# A nanobody against the Vibrio protein VR7878_01529

The starting design is a nanobody that lays its CDR3 loop between the helices and strands of its target, the Vibrio UPF0225 protein VR7878_01529. Framework residues rest against the strands, and CDR2 meets the target's tail.

Target sequence: MKKCPCGSQRHYKNCCQPIHRSPEAAKVPAQLMRARYSAYVLGLVDFIVATYHPSCQAENDRQEIEQGTQTHWTKLAVLGAEDGHHTDEGFVSFKAYFEQNGESYSLQERSRFIRENGRWYYIDGEFTDNDSSFM

Starting nanobody: QVQLQESGGGLVQPGGSLRLSCAASGSSIKNYAVGWYRQAPGKQRELVAAITSDGRTKYADSVKGRFTISRDNAKNTVYLQMNSLKPEDTAVYYCTAIRSRFMVVYWGQGTQVTVSS

The predicted pose of the binder on its target:
Amino acid sequence: MKKCPCGSQRHYKNCCQPIHRSPEAAKVPAQLMRARYSAYVLGLVDFIVATYHPSCQAENDRQEIEQGTQTHWTKLAVLGAEDGHHTDEGFVSFKAYFEQNGESYSLQERSRFIRENGRWYYIDGEFTDNDSSFM
Amino acid sequence: QVQLQESGGGLVQPGGSLRLSCAASGSSIKNYAVGWYRQAPGKQRELVAAITSDGRTKYADSVKGRFTISRDNAKNTVYLQMNSLKPEDTAVYYCTAIRSRFMVVYWGQGTQVTVSS
Repeated sequence: MKKCPCGSQRHYKNCCQPIHRSPEAAKVPAQLMRARYSAYVLGLVDFIVATYHPSCQAENDRQEIEQGTQTHWTKLAVLGAEDGHHTDEGFVSFKAYFEQNGESYSLQERSRFIRENGRWYYIDGEFTDNDSSFM
Repeated sequence: QVQLQESGGGLVQPGGSLRLSCAASGSSIKNYAVGWYRQAPGKQRELVAAITSDGRTKYADSVKGRFTISRDNAKNTVYLQMNSLKPEDTAVYYCTAIRSRFMVVYWGQGTQVTVSS
């Protein structure tokens, strides 16, 4: 059994795969964030599009999302999770690593998630790159 | 898909100035963070300057006070104004655009800057 690409050290079938099959299986924002990262690693563009909040109109961005799955993502570090103003809003901070032309880079984001109709969605994020090798 | 093209490099004497441009095509870069990296022969690429979509800037210590990054979203272009150039600024300069929302990174092909008498 393959380890989950999200870096949890759990098997994929017991970590992100249930969420890839049914996005509502993500019970907290961090689970959805890990599943979205592993979807980028695995090229699961439909899952990535479907887990954006509808207001993001992510179908219009399908080509950029597909380009993101072509980046050589090498590691994910989940740095923390925070509640928002209410129980249907949450934040996850992460650092993602990628390789380009034999060199390693990272980015750091604080991502915002909203729960609607019992299901978590990614909505937006901001770079938190004070210690990032890339802005 | 975004394509980045750098221009404005060249040969300049120490103390001189150059303005690099990073012109984007294919899509708007207004929601991207844009950075300039440089690579001297035999060295790793190093961050020189970066600007977020909302205009916040970051500079390497070696260029603070001499270099200024700016963006003009109407022209889909990011600039690096390089003043008081030194021989150690000699490198290939690369533009990059990243948007973590899409987990996407674009790189330009680079432009050579050579500072020598």

All structures and outcomes here come from comparing computer predictions, and none is measured. Numbering runs sequentially along each chain, without an antibody scheme. Residues belong to the binder unless marked as the target's. Each round mutates the working design, the best so far, and is judged against it.

## Around the three CDRs

Round 1. Y32 in CDR1 grazes target E64, and V104 in CDR3 rests on target Q67 and G68. What do Y32→N and V104→P do together?

Prediction: The score is about level, so the working design stays. The nanobody adopts a different pose, with P104 against target E64 and Q67 and N32 making no lasting contact.

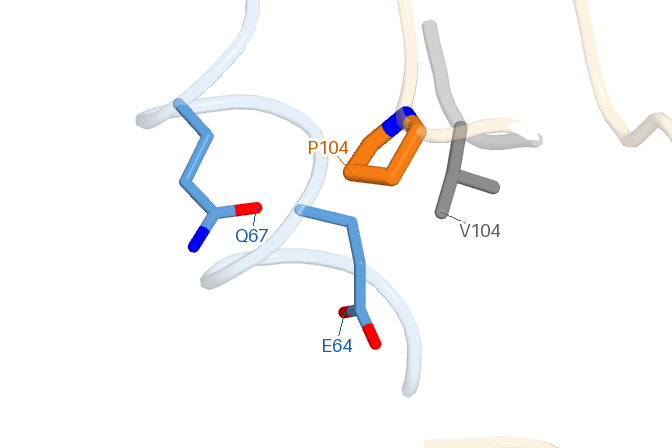
V104→P near target E64 and Q67, with the old binder overlaid on the new pose, the old side chain gray, the new one orange and target residues blue. Each close-up shows one of several predicted models, with close polar atoms joined by dashes; only those that persist from model to model count as bonds in the text.

Round 2. A50 in CDR2 lies against target M135. Does A50→S matter?

Prediction: The mutant is superior by the score and becomes the working design. Serine keeps the same contact, while R56 gains a hydrogen bond to the backbone of target F127, Y106 gains one to target E64, and R101 pairs with target D61. Some other CDR3 contacts lapse. The benefit may be indirect, since the local contact does not explain it.

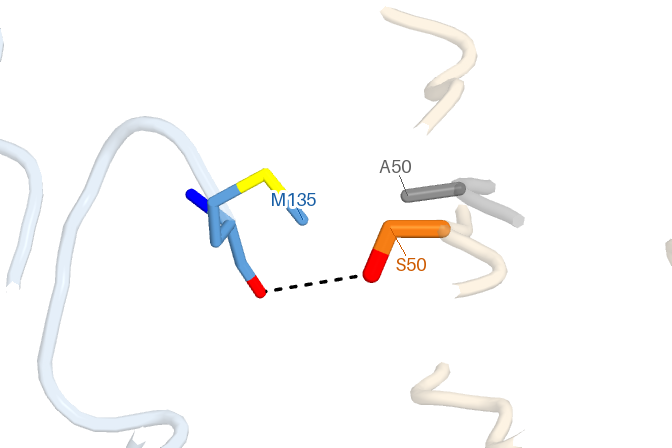
A50→S beside target M135.

Round 3. F102 in CDR3 now sits against target D61 and E64. How does F102→H fare?

Prediction: Histidine is superior by the score and is carried forward. Its ring hydrogen-bonds to target Y52 and E64 and also touches target D61 and I65, while its backbone bonds to target Y40. Nearby, R99 gains a salt bridge to target E64. A polar ring probably suits this acidic helix better than a purely hydrophobic one.

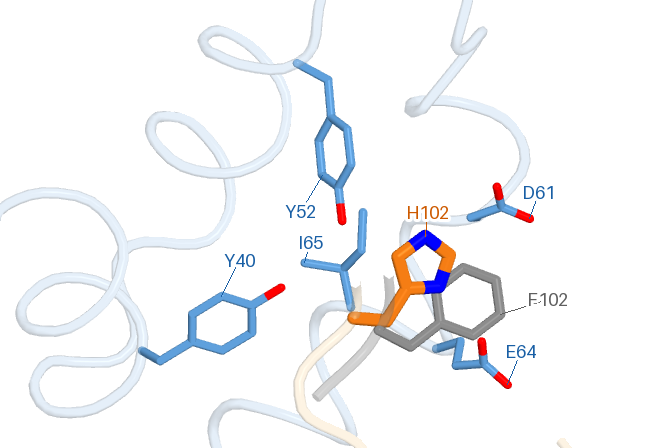
F102→H among target Y40, Y52, D61, E64 and I65.

## CDR3 and its neighbors

Round 4. Y32 hydrogen-bonds to target E64. R101 lies on target Y122, bonds to the backbone of target I123, and uses its own backbone to reach target Y52 and E109. What follows from Y32→R with R101→N?

Prediction: By the score, the pair is far inferior. R32 forms a salt bridge with target E64, but R99 loses its own. N101 keeps target Y52 and Y122, while it and S100 both lose their bonds to target E109. Competition between arginines and a loosened loop are both plausible, and neither mutation can be singled out.

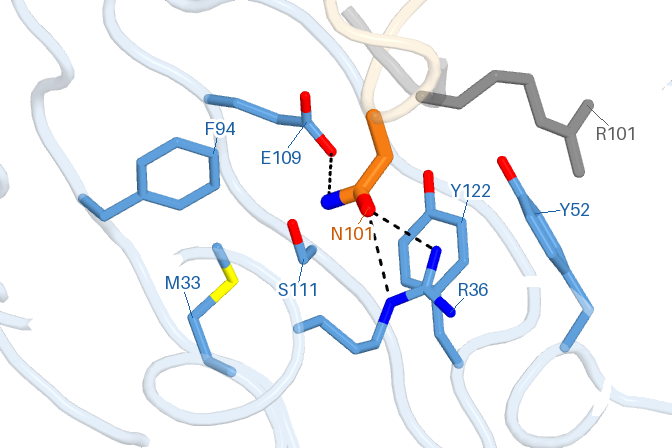
R101→N with target R36, Y52, E109 and Y122.

Round 5. In CDR3, R99 pairs with target E64, while Y106 hydrogen-bonds to that glutamate and leans on target Q67. What about R99→K with Y106→K?

Prediction: The score rates this design inferior. K99 preserves the salt bridge, and K106 bonds to target Q67. However, position 106 and H102 both lose hydrogen bonds to target E64, so added positive charge apparently cannot replace that arrangement.

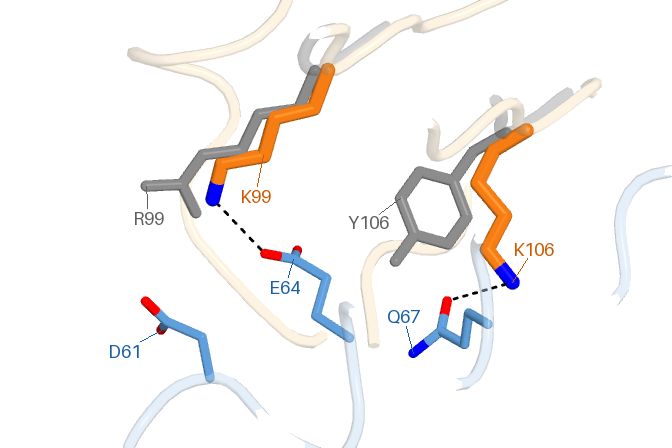
R99→K and Y106→K near target D61, E64 and Q67.

Round 6. H102 nestles among target Y52, D61, E64 and I65, and V105 in CDR3 touches target F98. How do H102→D and V105→M compare?

Prediction: Together they are far inferior by the score. D102 only brushes target E64, and M105 moves onto target Y105 and F134. Repulsion between aspartate and the acidic helix is a likely cause, though the methionine may contribute.

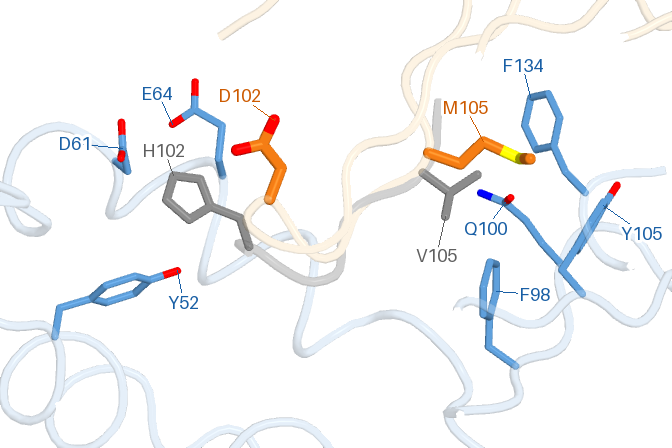
H102→D and V105→M with target D61, E64, F98, Y105 and F134.

Round 7. I98 in CDR3 contacts target L107, F127, F134 and M135. What does I98→K do?

Prediction: Lysine is far inferior by the score. The pose shifts, and of those partners only target F127 remains. The likely problem is a charge placed in a hydrophobic patch, where it is costly to strip of water.

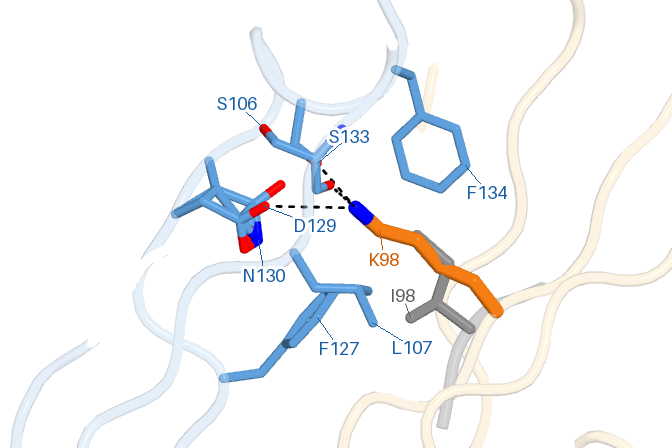
I98→K near target L107, F127 and F134.

Round 8. Y106 contacts target E64 and Q67. What happens with Y106→K alone?

Prediction: On its own, it is inferior by the score. K106 hardly reaches target Q67, and H102 trades its bond to target E64 for one to target D61. These changes echo round 5, suggesting that losing the tyrosine is enough to explain that result.

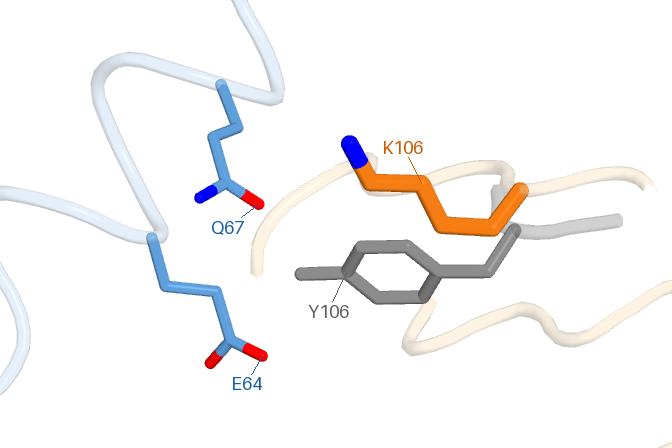
Y106→K beside target E64 and Q67.

Round 9. I98 sits on the hydrophobic patch around target F127, and R99 pairs with target E64. Where do I98→M and R99→S lead?

Prediction: The result is far inferior by the score. M98 touches target F98 and F134 but leaves target L107, F127 and M135. S99 forms no salt bridge and merely skims target F127. Altered packing, the missing charge or both could be responsible.

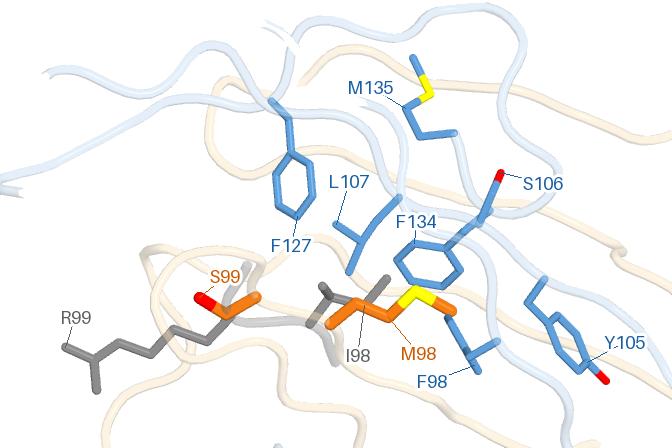
I98→M and R99→S with target F98, L107, F127, F134 and M135.

## CDR1, CDR2 and the base of CDR3

Round 10. G35 in CDR1 has no consistent target partner. Does G35→N change anything?

Prediction: The score is essentially unchanged, and the mutation is not kept. N35 finds no regular partner either. R101 gains a salt bridge to target D124 while I98 loses target F134 and M135, changes that may offset each other.

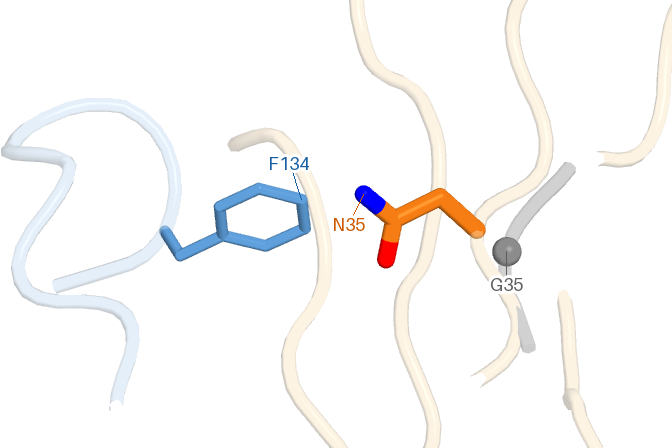
G35→N near target F134.

Round 11. S50 in CDR2 now only grazes target D129. What is the effect of S50→F?

Prediction: The two are comparable by the score, so serine stays. F50 rests on target F127. There seems to be room for a ring here, but the added contact brings no clear benefit.

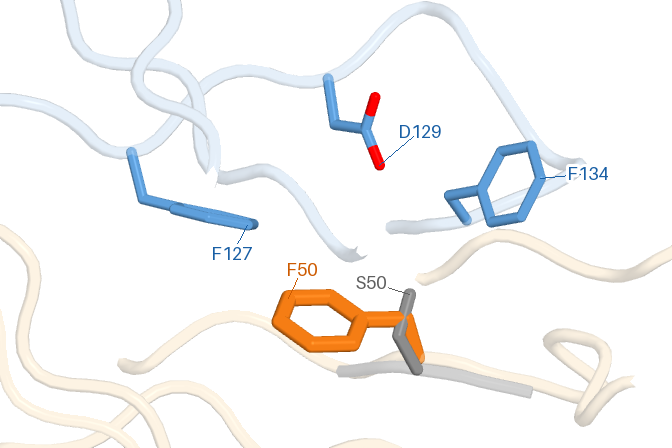
S50→F with target F127, D129 and F134.

Round 12. A33 in CDR1 touches target F127. How does A33→L turn out?

Prediction: Leucine is inferior by the score. It reaches target M135 as well as F127, but R101 loses its backbone bond to target E109 and H102 its bond to target E64. The extra bulk may nudge CDR3 out of place.

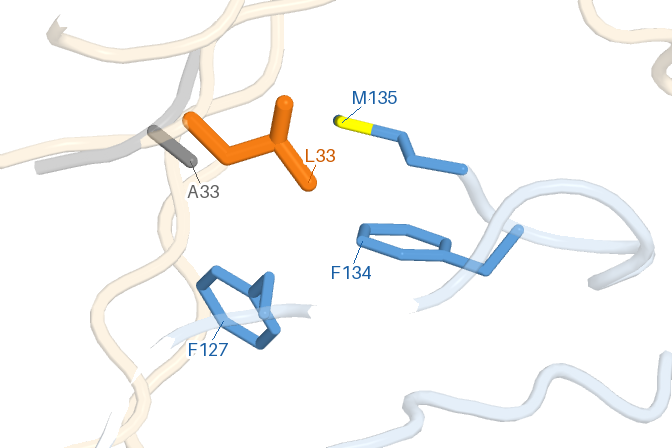
A33→L beside target F127, F134 and M135.

Round 13. Y106 bonds to target E64 and lies along target Q67. How does Y106→H compare?

Prediction: The score puts histidine as inferior. It makes only a glancing contact with target Q67, and H102 again switches its bond from target E64 to D61. The shorter ring probably cannot span the distance that tyrosine's hydroxyl covers.

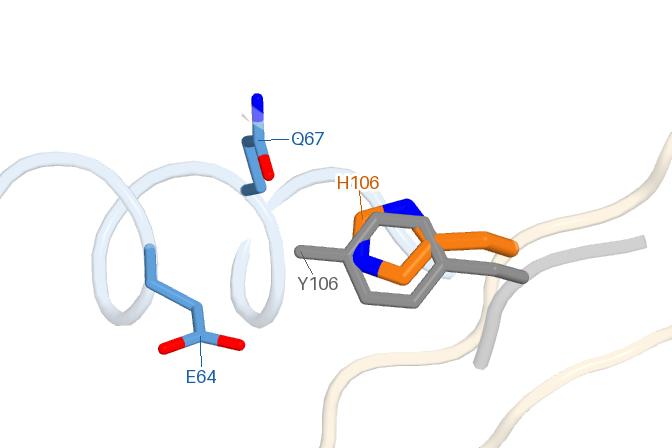
Y106→H beside target E64 and Q67.

Round 14. K58 in CDR2 pairs with target D129 and bonds to the backbone of target D131. What comes of K58→N?

Prediction: The score hardly moves, and lysine is retained. N58 simply rests against target D131. The salt bridge appears dispensable, perhaps because water competes for charges at the rim of an interface.

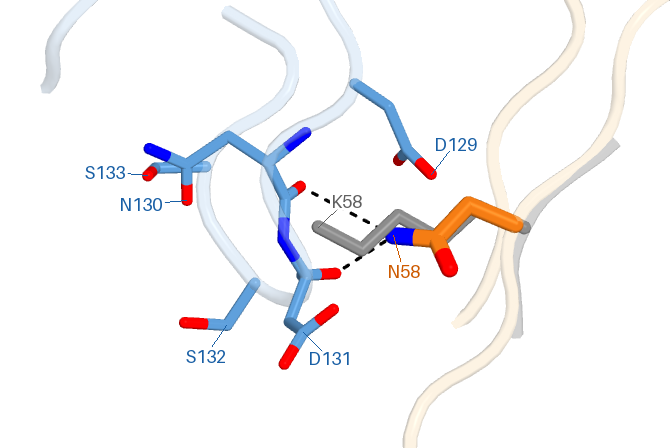
K58→N near target D129, N130 and D131.

## Between the helices and the strands

Round 15. G35 has no regular partner, and V105 touches target F98. What do G35→S and V105→I produce?

Prediction: This pair is superior by the score and becomes the working design. S35 hydrogen-bonds to target N130, and I105 contacts target W73, F98 and L107, although I98 loses target F134 and M135. The new hydroxyl and the fuller hydrophobic packing could each help, but neither is tested alone.

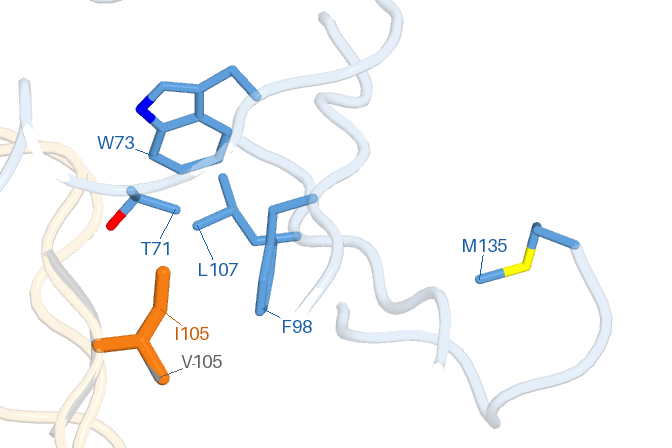
V105→I among target W73, F98 and L107.

Round 16. H102 bonds to target E64 and sits against target Y52, D61 and I65. What does H102→W do?

Prediction: Tryptophan is far inferior by the score. It bonds to target D61 and touches target E64, but leaves target Y52 and I65. The salt bridges of K58 and R99 also disappear. The double ring is probably too large to settle where histidine does.

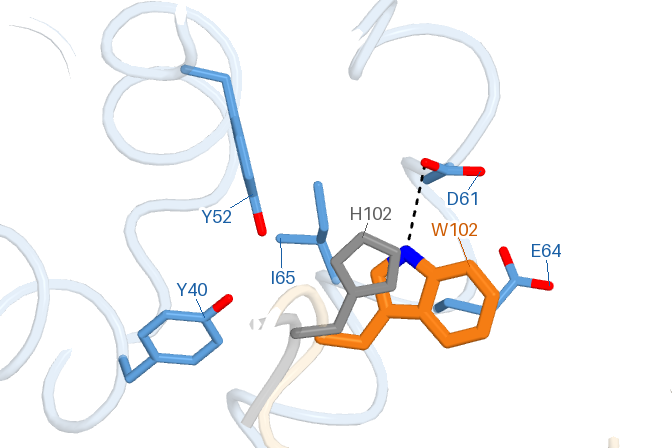
H102→W with target Y40, Y52, D61, E64 and I65.

Round 17. K58 pairs with target D129, and Y106 contacts target E64 and Q67. How do K58→R and Y106→H fare together?

Prediction: The combination is inferior by the score. R58 keeps the salt bridge and H106 bonds to target Q67, but both position 106 and H102 lose their bonds to target E64. Given round 13, Y106→H is the likelier cause.

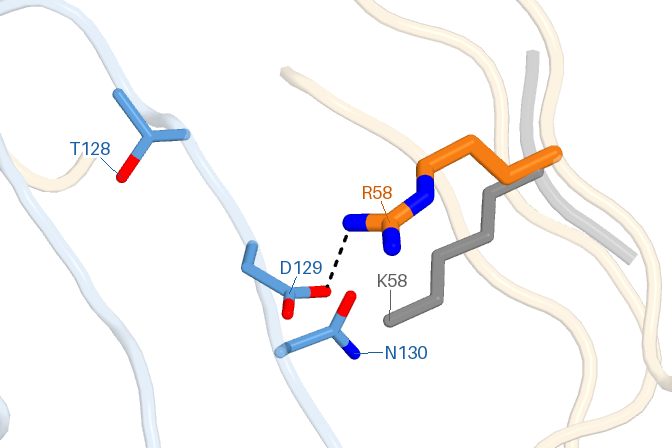
K58→R near target T128, D129 and N130.

## What this target wants

The best design comes from round 15. It carries G35→S, A50→S, F102→H and V105→I, and is far superior to the start by the score, with a confidently predicted interface.

Final nanobody: QVQLQESGGGLVQPGGSLRLSCAASGSSIKNYAVSWYRQAPGKQRELVASITSDGRTKYADSVKGRFTISRDNAKNTVYLQMNSLKPEDTAVYYCTAIRSRHMVIYWGQGTQVTVSS

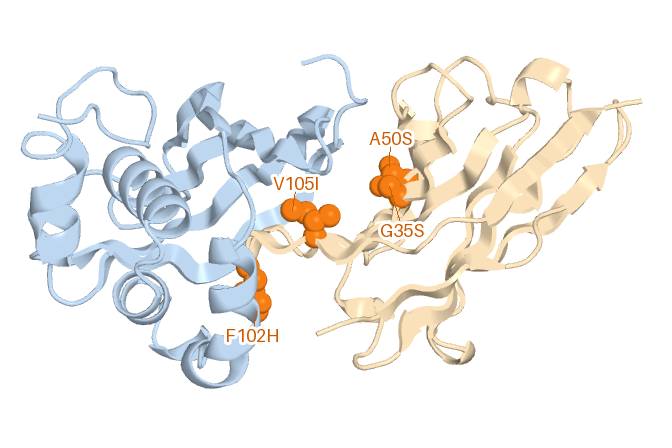
The whole final complex, with the target pale blue, the binder pale orange and side chains that differ from the start as orange spheres.

The predictions favor a CDR3 that is polar toward the target's acidic helix and hydrophobic toward its strands. Target E64 gathers Y32, R99, H102 and Y106. Position 102 does best with a compact polar ring, and position 106 with tyrosine. S100 and the R101 backbone hold target E109.

On the hydrophobic side, the favored design puts I98 on target F127 and I105 on target W73, F98 and L107. M103, never varied, sits among target Y37, Y40, W73 and F94. Nearby, it has a small residue at 33 and serines at 35 and 50, although position 50 also accepts phenylalanine and position 58 tolerates losing its charge.

The predictions argue against lysine at 98, leucine at 33, tryptophan at 102, and lysine or histidine at 106. Aspartate at 102 and the replacement of R99 by serine or R101 by asparagine are also suspect, though each appears only alongside another mutation.